Target: type II toxin-antitoxin system HicB family antitoxin from Methanomicrobiales, possibly a single domain of it.

Target sequence: MIADLAVSIVIYRSGGGFLAVCPEFGCEATGGSPEDAREGALAAVRRRLDAVSAEGRLEEVLARAGFVVDGGQLRAERRPIRIDEAILPVPF

Starting minibinder sequence: HRPRIVIEIDIKDEDNVDVEVYAADPDDEVRADVEIYEENGFLFLSIDVYEEDDELVSIEQPIFGRR

The predicted pose of the binder on its target:
Amino acid sequence: MIADLAVSIVIYRSGGGFLAVCPEFGCEATGGSPEDAREGALAAVRRRLDAVSAEGRLEEVLARAGFVVDGGQLRAERRPIRIDEAILPVPF
Amino acid sequence: HRPRIVIEIDIKDEDNVDVEVYAADPDDEVRADVEIYEENGFLFLSIDVYEEDDELVSIEQPIFGRR
């Protein structure tokens, strides 16, 4: 039995549209609006969780993403303190 | 050209959350709308960052899971 799962969504403008990313599961989607991209990213998470559940690996994957079962709820044991953008040199 | 964004978050408890958003380069300027809301027993932090009226990024992050 699975409880409610709360995930993070980050939405960027990208390529004339929008990119939504769920960092907890490394899932993403593009769309013509922020809402479309968000829905696509959530659908990608659902598909991945369904696949790993079919393999009997759901609890393992959730734990690696930082979720803990507590009182019938899935919750992350992390809170954000800083989000920034860094510059990395890339060798061409 | 797009400003680099820095978001600093200090979460003391459900009633004491401070968020500061600024551009890394002092010649750039950004602003943010910050909201905390509850959905299905989870507390979410929502941050939308703009340059003037142009939205740069939208972040929605659970910060407390409970109940």

All structures and binding outcomes here were computed, and none was tested by experiment.

## Mutant 1: S58L/E60Y/P62A

The starting binder was the first template, the best design so far. In its fifth strand, S58 and E60 made backbone hydrogen bonds to target I11 and I9, and E60 formed a salt bridge with target R38. Loop residue P62 lay against target A6, V7 and S8.

In this mutant, the predicted interaction with the target was greatly weakened. No reliable placement emerged, so the replacements could not be judged separately, and all were dropped.

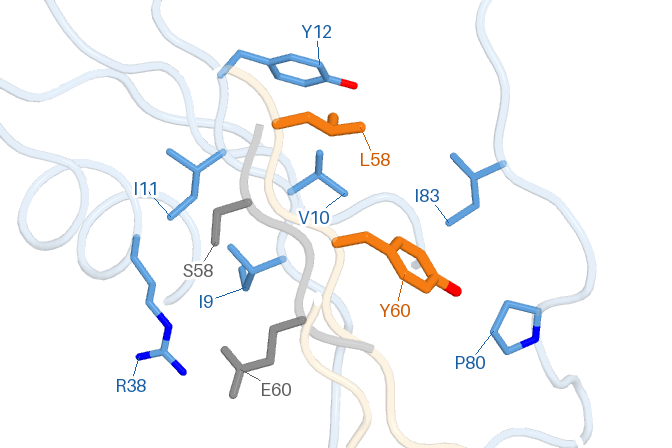
E60Y and S58L overlaid on the template's pose near target I9, V10, I11, Y12 and R38, with old side chains gray, new ones orange and target residues blue. Here and below, any dashes link polar atoms that lie close in one sampled model; a bond that most other predictions lack is treated as absent in the text.

## Mutant 2: I63P

Binder loop residue I63 only grazed target R79 and P80.

The modelled interface after I63P was plausibly far less stable, and the template stayed. The binder had no dependable pose. Such slight contacts could not explain this, but a second consecutive proline may have constrained the backbone in a way this sequence could not accommodate.

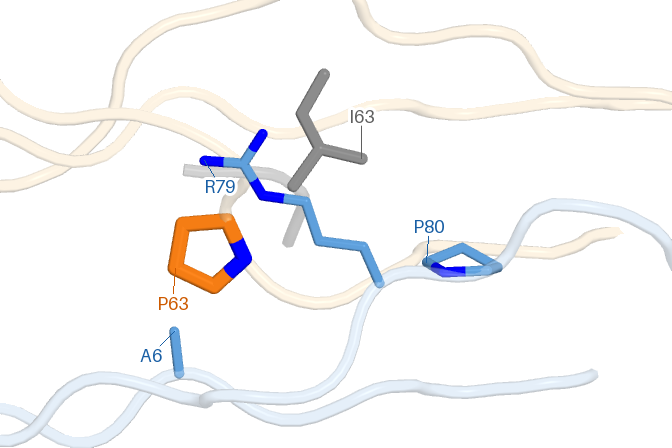
I63P with target A6, R79 and P80.

## Mutant 3: R4P/E8D

Binder loop residue R4 rested against target E85 and I87, and first-strand E8 formed a salt bridge with target R82.

The computed verdict was strongly detrimental, and both were discarded. D8 kept the salt bridge, while P4 merely brushed target E85. Lost packing, lost positive charge or the shorter acid could each have contributed.

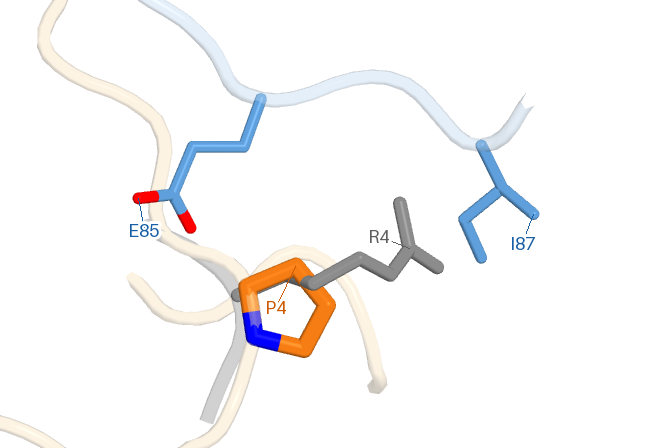
R4P with target E85 and I87.

## Mutant 4: I7V/V57H/R67E

Binder I7 packed against target I83 and paired with its backbone. Binder V57 contacted target Y12, and terminal R67 skimmed target Q73.

Following these replacements, the complex showed severely impaired predicted binding, so none was kept. V7 retained the backbone bond but lost the packing, one possible cause. H57 stayed on target Y12 and added a hydrogen bond to target E85, while E67 had no lasting contact.

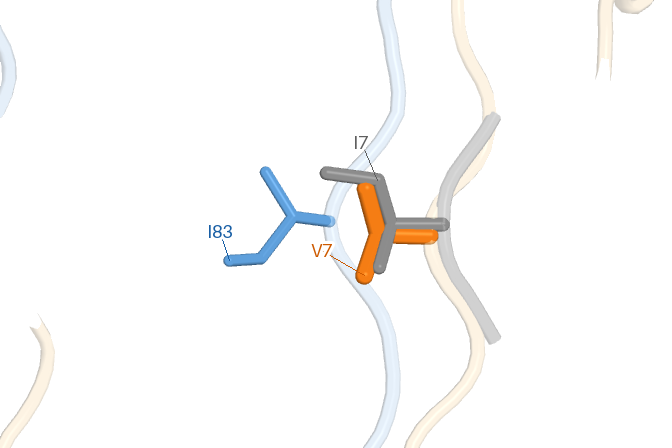
I7V with target I83.

## Mutant 5: F42E/D54F/R67K

Binder F42, in the fourth strand, covered target D4, A6 and Q73. Binder D54 formed a salt bridge with target R13, and R67 lightly touched target Q73.

The predicted interaction was weakened, and the template was retained. E42 held only target A6, F54 exchanged the salt bridge for packing, and K67 made no stable contact. An acid probably suited the neighborhood of target D4 poorly, though its effect was not isolated.

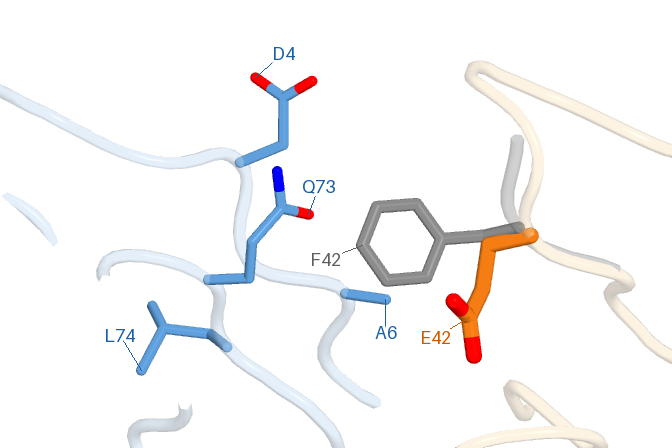
F42E with target D4, A6, Q73 and L74.

## Mutant 6: E60Y/Q61E/I63P

Binder E60 bonded to the backbone of target I9 and paired with target R38. Binder Q61 hydrogen-bonded to target S8 and contacted P80, while binder I63 grazed target R79 and P80.

The modelled interface was plausibly more stable, and this mutant became the template. The fifth strand had slid by one residue. E61 inherited the bonds to target I9 and R38, P63 took over the site on target A6, V7 and S8, and Y60 settled against hydrophobic target V10 and I83. Binder I59 now paired with target I11, and binder L56 bonded to target R13, in place of S58 and E55.

E60Y and I63P had each appeared in poorer mutants. Together with Q61E, they probably recreated the glutamate and proline anchors one position along, making room for the tyrosine.

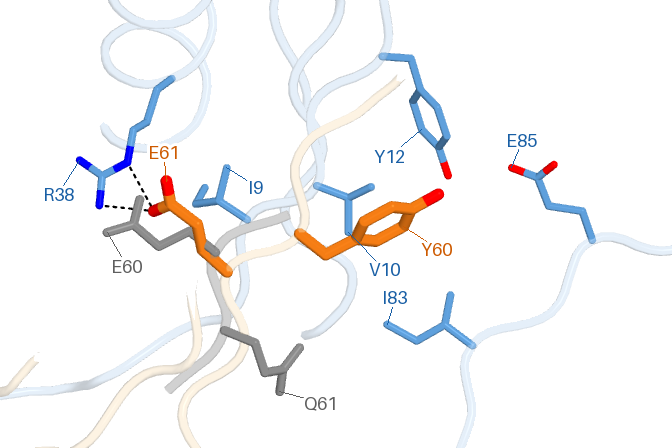
E60Y and Q61E, with the old binder overlaid on the new pose, near target I9, V10, R38 and I83.

## Mutant 7: R4I

In the new template, binder R4 lay against target I87.

R4I was computed to be detrimental and was dropped. I4 touched target E85 and I87, and binder I5 gained packing with E85, so the contacts did not explain the decline. A positive charge near acidic target E85 may have mattered more.

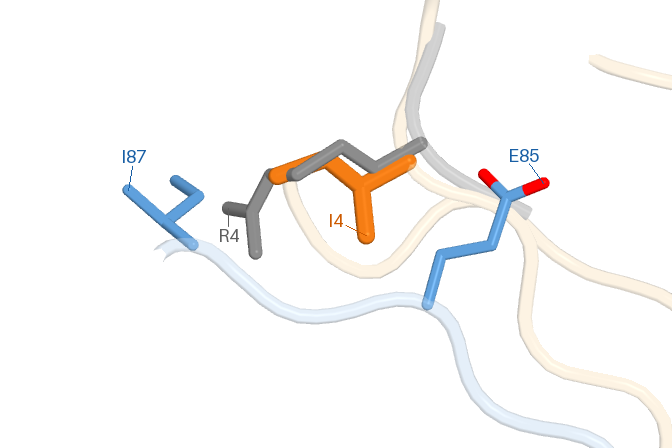
R4I with target E85 and I87.

## Mutant 8: F42R

Binder F42 sat against target D4 and A6.

Following F42R, predicted binding was badly impaired, and the template stood. R42 contacted only target D4, without a salt bridge, and binder I11 lost target P80. A flexible, charged chain apparently could not replace the flat ring over target A6.

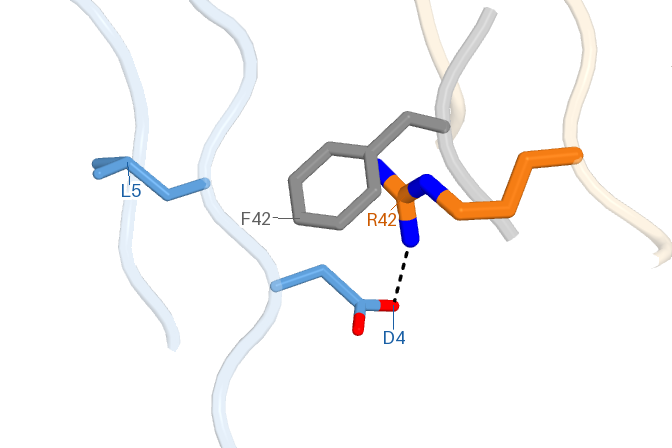
F42R, with the old binder overlaid on the new pose, near target D4 and L5.

## Mutant 9: Y22E/Y60I

Binder Y22, in the second strand, brushed target R82, and Y60 spanned target V10 and I83.

The predicted interaction was weakened, and neither was kept. E22 found no steady partner, and I60 reached only target V10. Isoleucine may have been too short to span the patch, though Y22E could also have contributed.

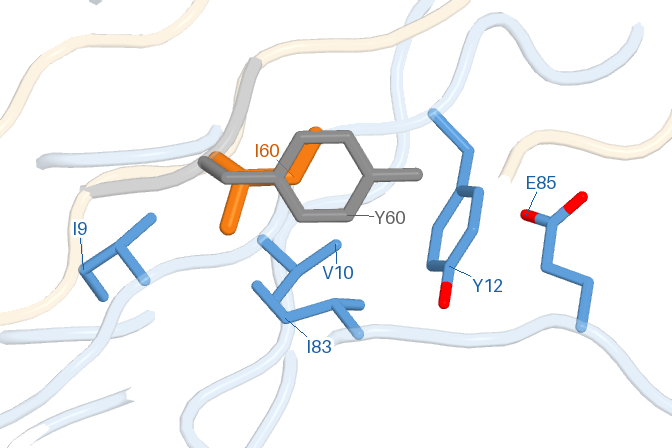
Y60I with target V10, Y12 and I83.

## Mutant 10: E8D/E61M

Binder E8 and E61 formed salt bridges with target R82 and R38, respectively, and E61 paired with the backbone of target I9.

The modelled interface was plausibly much less stable, leaving the template unchanged. D8 kept its bridge, but M61 lost its bonds and moved onto target P80 and I83. Binder S58 again paired with target I11, while binder I11 lost target R79 and P80. The strand appeared to have slipped back, suggesting that E61 helped hold its register.

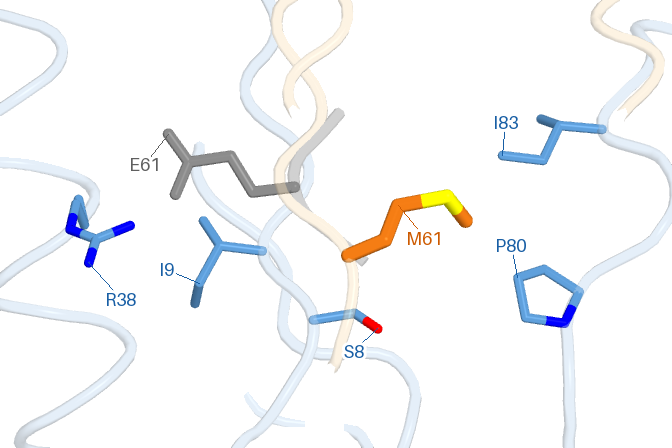
E61M with target I9, R38, P80 and I83.

## Mutant 11: L56A/Y60N/P63T

The backbone of binder L56 bonded to target R13. Binder Y60 covered target V10 and I83, and binder P63 lay on target A6, V7 and S8.

The computed verdict was heavily detrimental, and all were discarded. No trustworthy pose was found. Trading the ring and the proline for small polar residues plausibly removed hydrophobic support, but no single cause could be assigned.

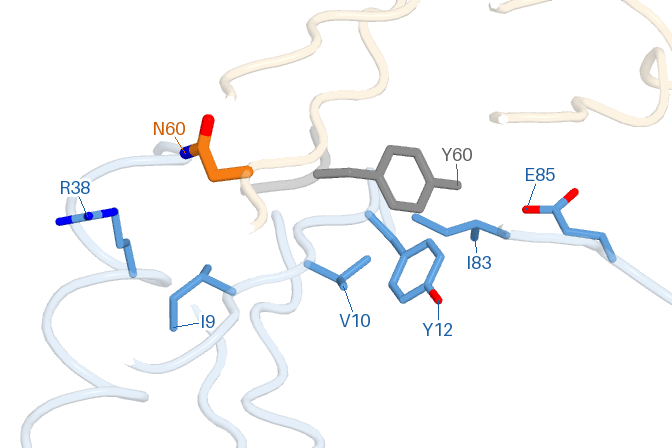
Y60N overlaid on the template's pose near target V10, Y12 and I83.

## Mutant 12: S58L

Binder S58 now made only glancing contact with target I11 and Y12.

Following S58L, the complex showed improved predicted binding, and this became the template. L58 packed against target Y12, probably burying ring surface that serine could not cover. Binder E8, E55 and Y60 also gained packing with target R82, R13 and P80, respectively. Unlike in mutant 1, the leucine entered an already shifted strand.

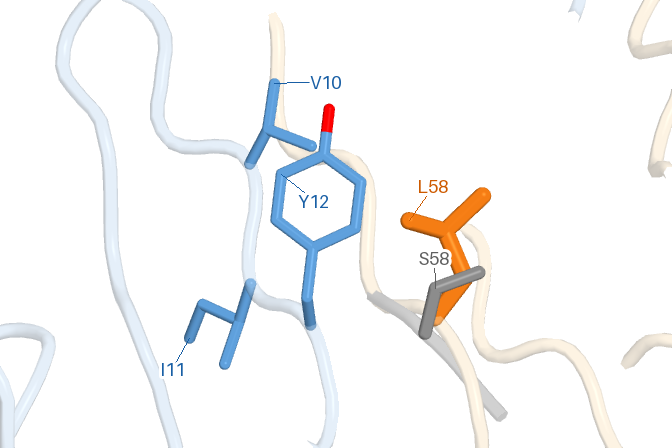
S58L with target V10, I11 and Y12.

## Mutant 13: R4F/R66K

Binder R4 contacted target E85 and I87 and hydrogen-bonded to the E85 backbone. Binder R66, in the sixth strand, hydrogen-bonded to target Q73.

The predicted interaction was sharply weakened, so the template stayed. F4 kept only the packing, and K66 lost its partner. Binder V6 gained target D84, but binder I7 lost its packing with target I83. Both arginines may have supplied polar contacts that their replacements could not.

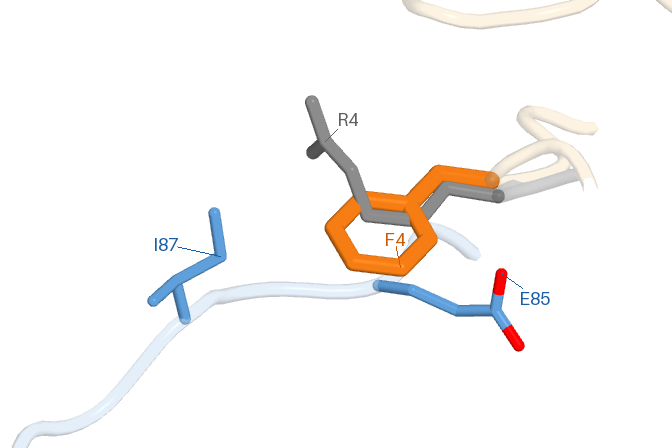
R4F with target E85 and I87.

## Mutant 14: A24R/V57L

Binder loop residue A24 had no persistent target contact, and V57 skimmed target I11, Y12 and R13.

The modelled interface was plausibly more stable, and both replacements entered the template. R24 formed a salt bridge with target D84, despite lying near the like-charged target R82. L57 remained marginal, but binder L58 gained target V10. Either the bridge or the tighter packing could have been responsible.

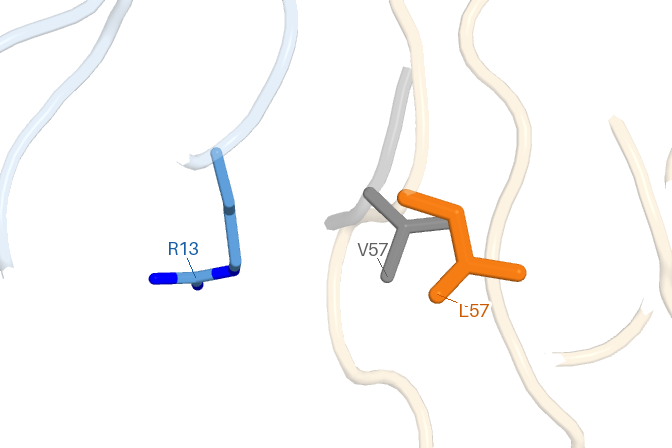
V57L with target R13.

## Mutant 15: L58M

Binder L58 rested against target V10 and Y12.

L58M was computed to be inconsequential, and leucine stayed. M58 made the same contacts, suggesting that either hydrophobic chain could fill the site.

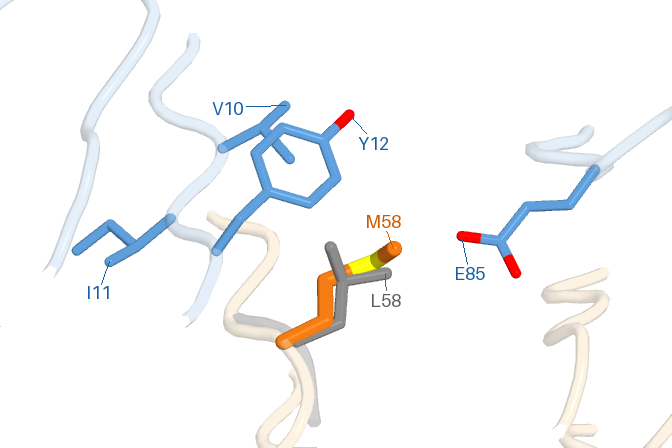
L58M with target V10 and Y12.

## Mutant 16: F64Y

Binder F64, in the sixth strand, lay against target P80.

Following F64Y, predicted binding was essentially unchanged, and the template was kept. Y64 retained the contact, although binder R66 lost its hydrogen bond to target Q73. The shared ring probably did the work.

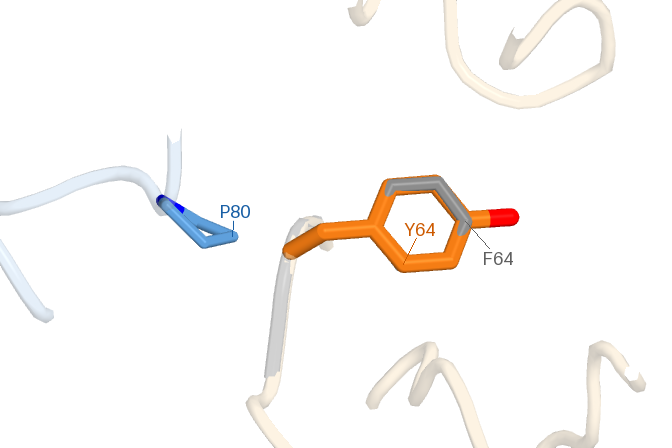
F64Y with target P80.

## Mutant 17: V6Y

Binder V6, in the first strand, grazed target R82, I83 and D84.

The predicted interaction was preserved, and V6Y was not adopted. Y6 packed against target R82 and D84 and hydrogen-bonded to R82, while binder R4 regained its bond to target E85. However, binder E8 lost its packing with R82, so gains and losses may have cancelled.

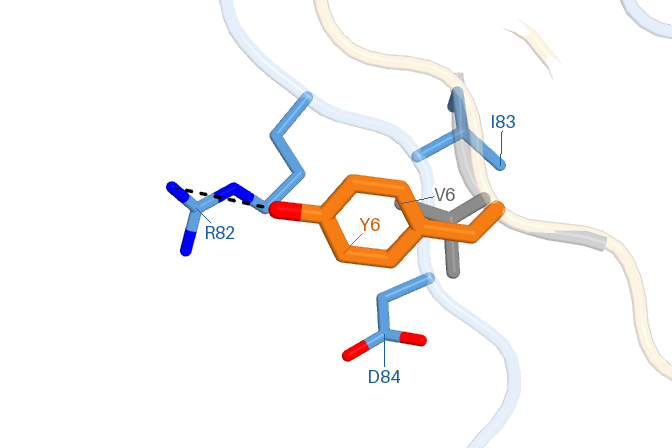
V6Y with target R82, I83 and D84.

## Mutant 18: I5L/E8Y/I59L

Binder I5 paired with the backbone of target E85, and binder E8 packed and formed a salt bridge with target R82. Binder I59 paired with target I11 and contacted its side chain and target P34.

The modelled interface was plausibly far less stable, and all were dropped. L5 kept its bonds and added packing, Y8 traded the bridge for a hydrogen bond, and L59 lost target P34. Binder L56 and F64 also lost target R13 and P80. The missing charge or the loss of strand-favoring isoleucines could have been responsible.

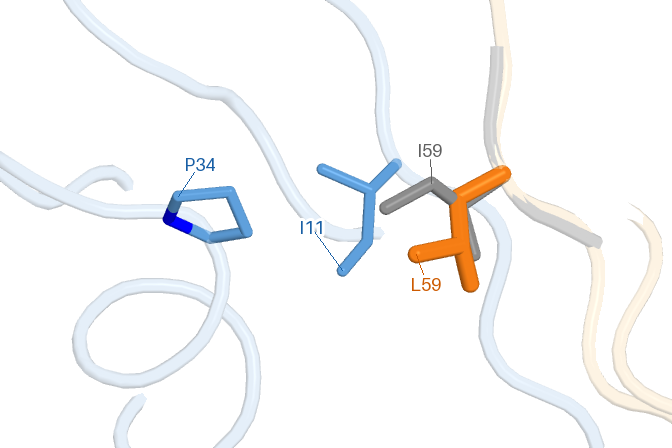
I59L with target I11 and P34.

## Mutant 19: F42R/E61L

Binder F42 covered target D4 and A6, and binder E61 bonded to target I9 and R38.

The computed verdict was strongly detrimental, and the template stood. No credible pose emerged, consistent with the earlier declines when either residue was replaced.

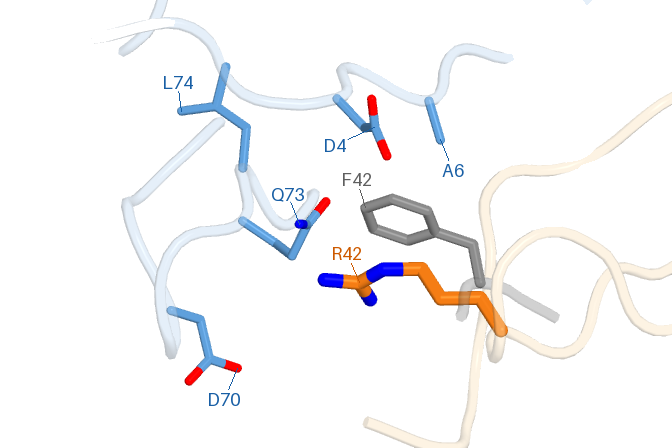
F42R with target D4, A6 and Q73.

## The best design and what the target favored

Mutant 14 was the best overall, carrying A24R/V57L/S58L/E60Y/Q61E/I63P. Its modelled interface was confident, and its predicted binding was far better than at the start.

Final sequence: HRPRIVIEIDIKDEDNVDVEVYARDPDDEVRADVEIYEENGFLFLSIDVYEEDDELLLIYEPPFGRR

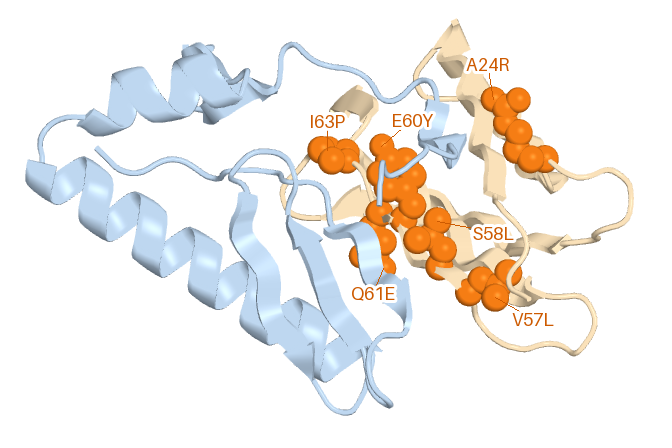
The final complex, with the target pale blue, the binder pale orange and side chains changed from the start as orange spheres.

The predictions favored backbone pairing along two target segments: binder I5, I7 and I9 with target E85, I83 and I81, and binder I59 and E61 with target I11 and I9. The register of the second pairing appeared to depend on a glutamate facing target R38 and a proline over target A6, V7 and S8.

Hydrophobic cover was favored alongside: leucine or methionine at binder 58 for target V10 and Y12, tyrosine at 60 for target V10, P80 and I83, phenylalanine at 42 for target A6, and either phenylalanine or tyrosine at 64 for target P80. Complementary charges lined the edges, with binder E8 and E55 facing target R82 and R13, and binder R2, R4 and R24 near target D84 and E85.

The predictions argued against charging binder 42 or replacing binder R4 with a nonpolar residue. With less certainty, since these changes came in combinations, they also disfavored removing the acid at 61, altering E8, shrinking I7 or Y60, and swapping the strand isoleucines at 5 and 59 for leucine.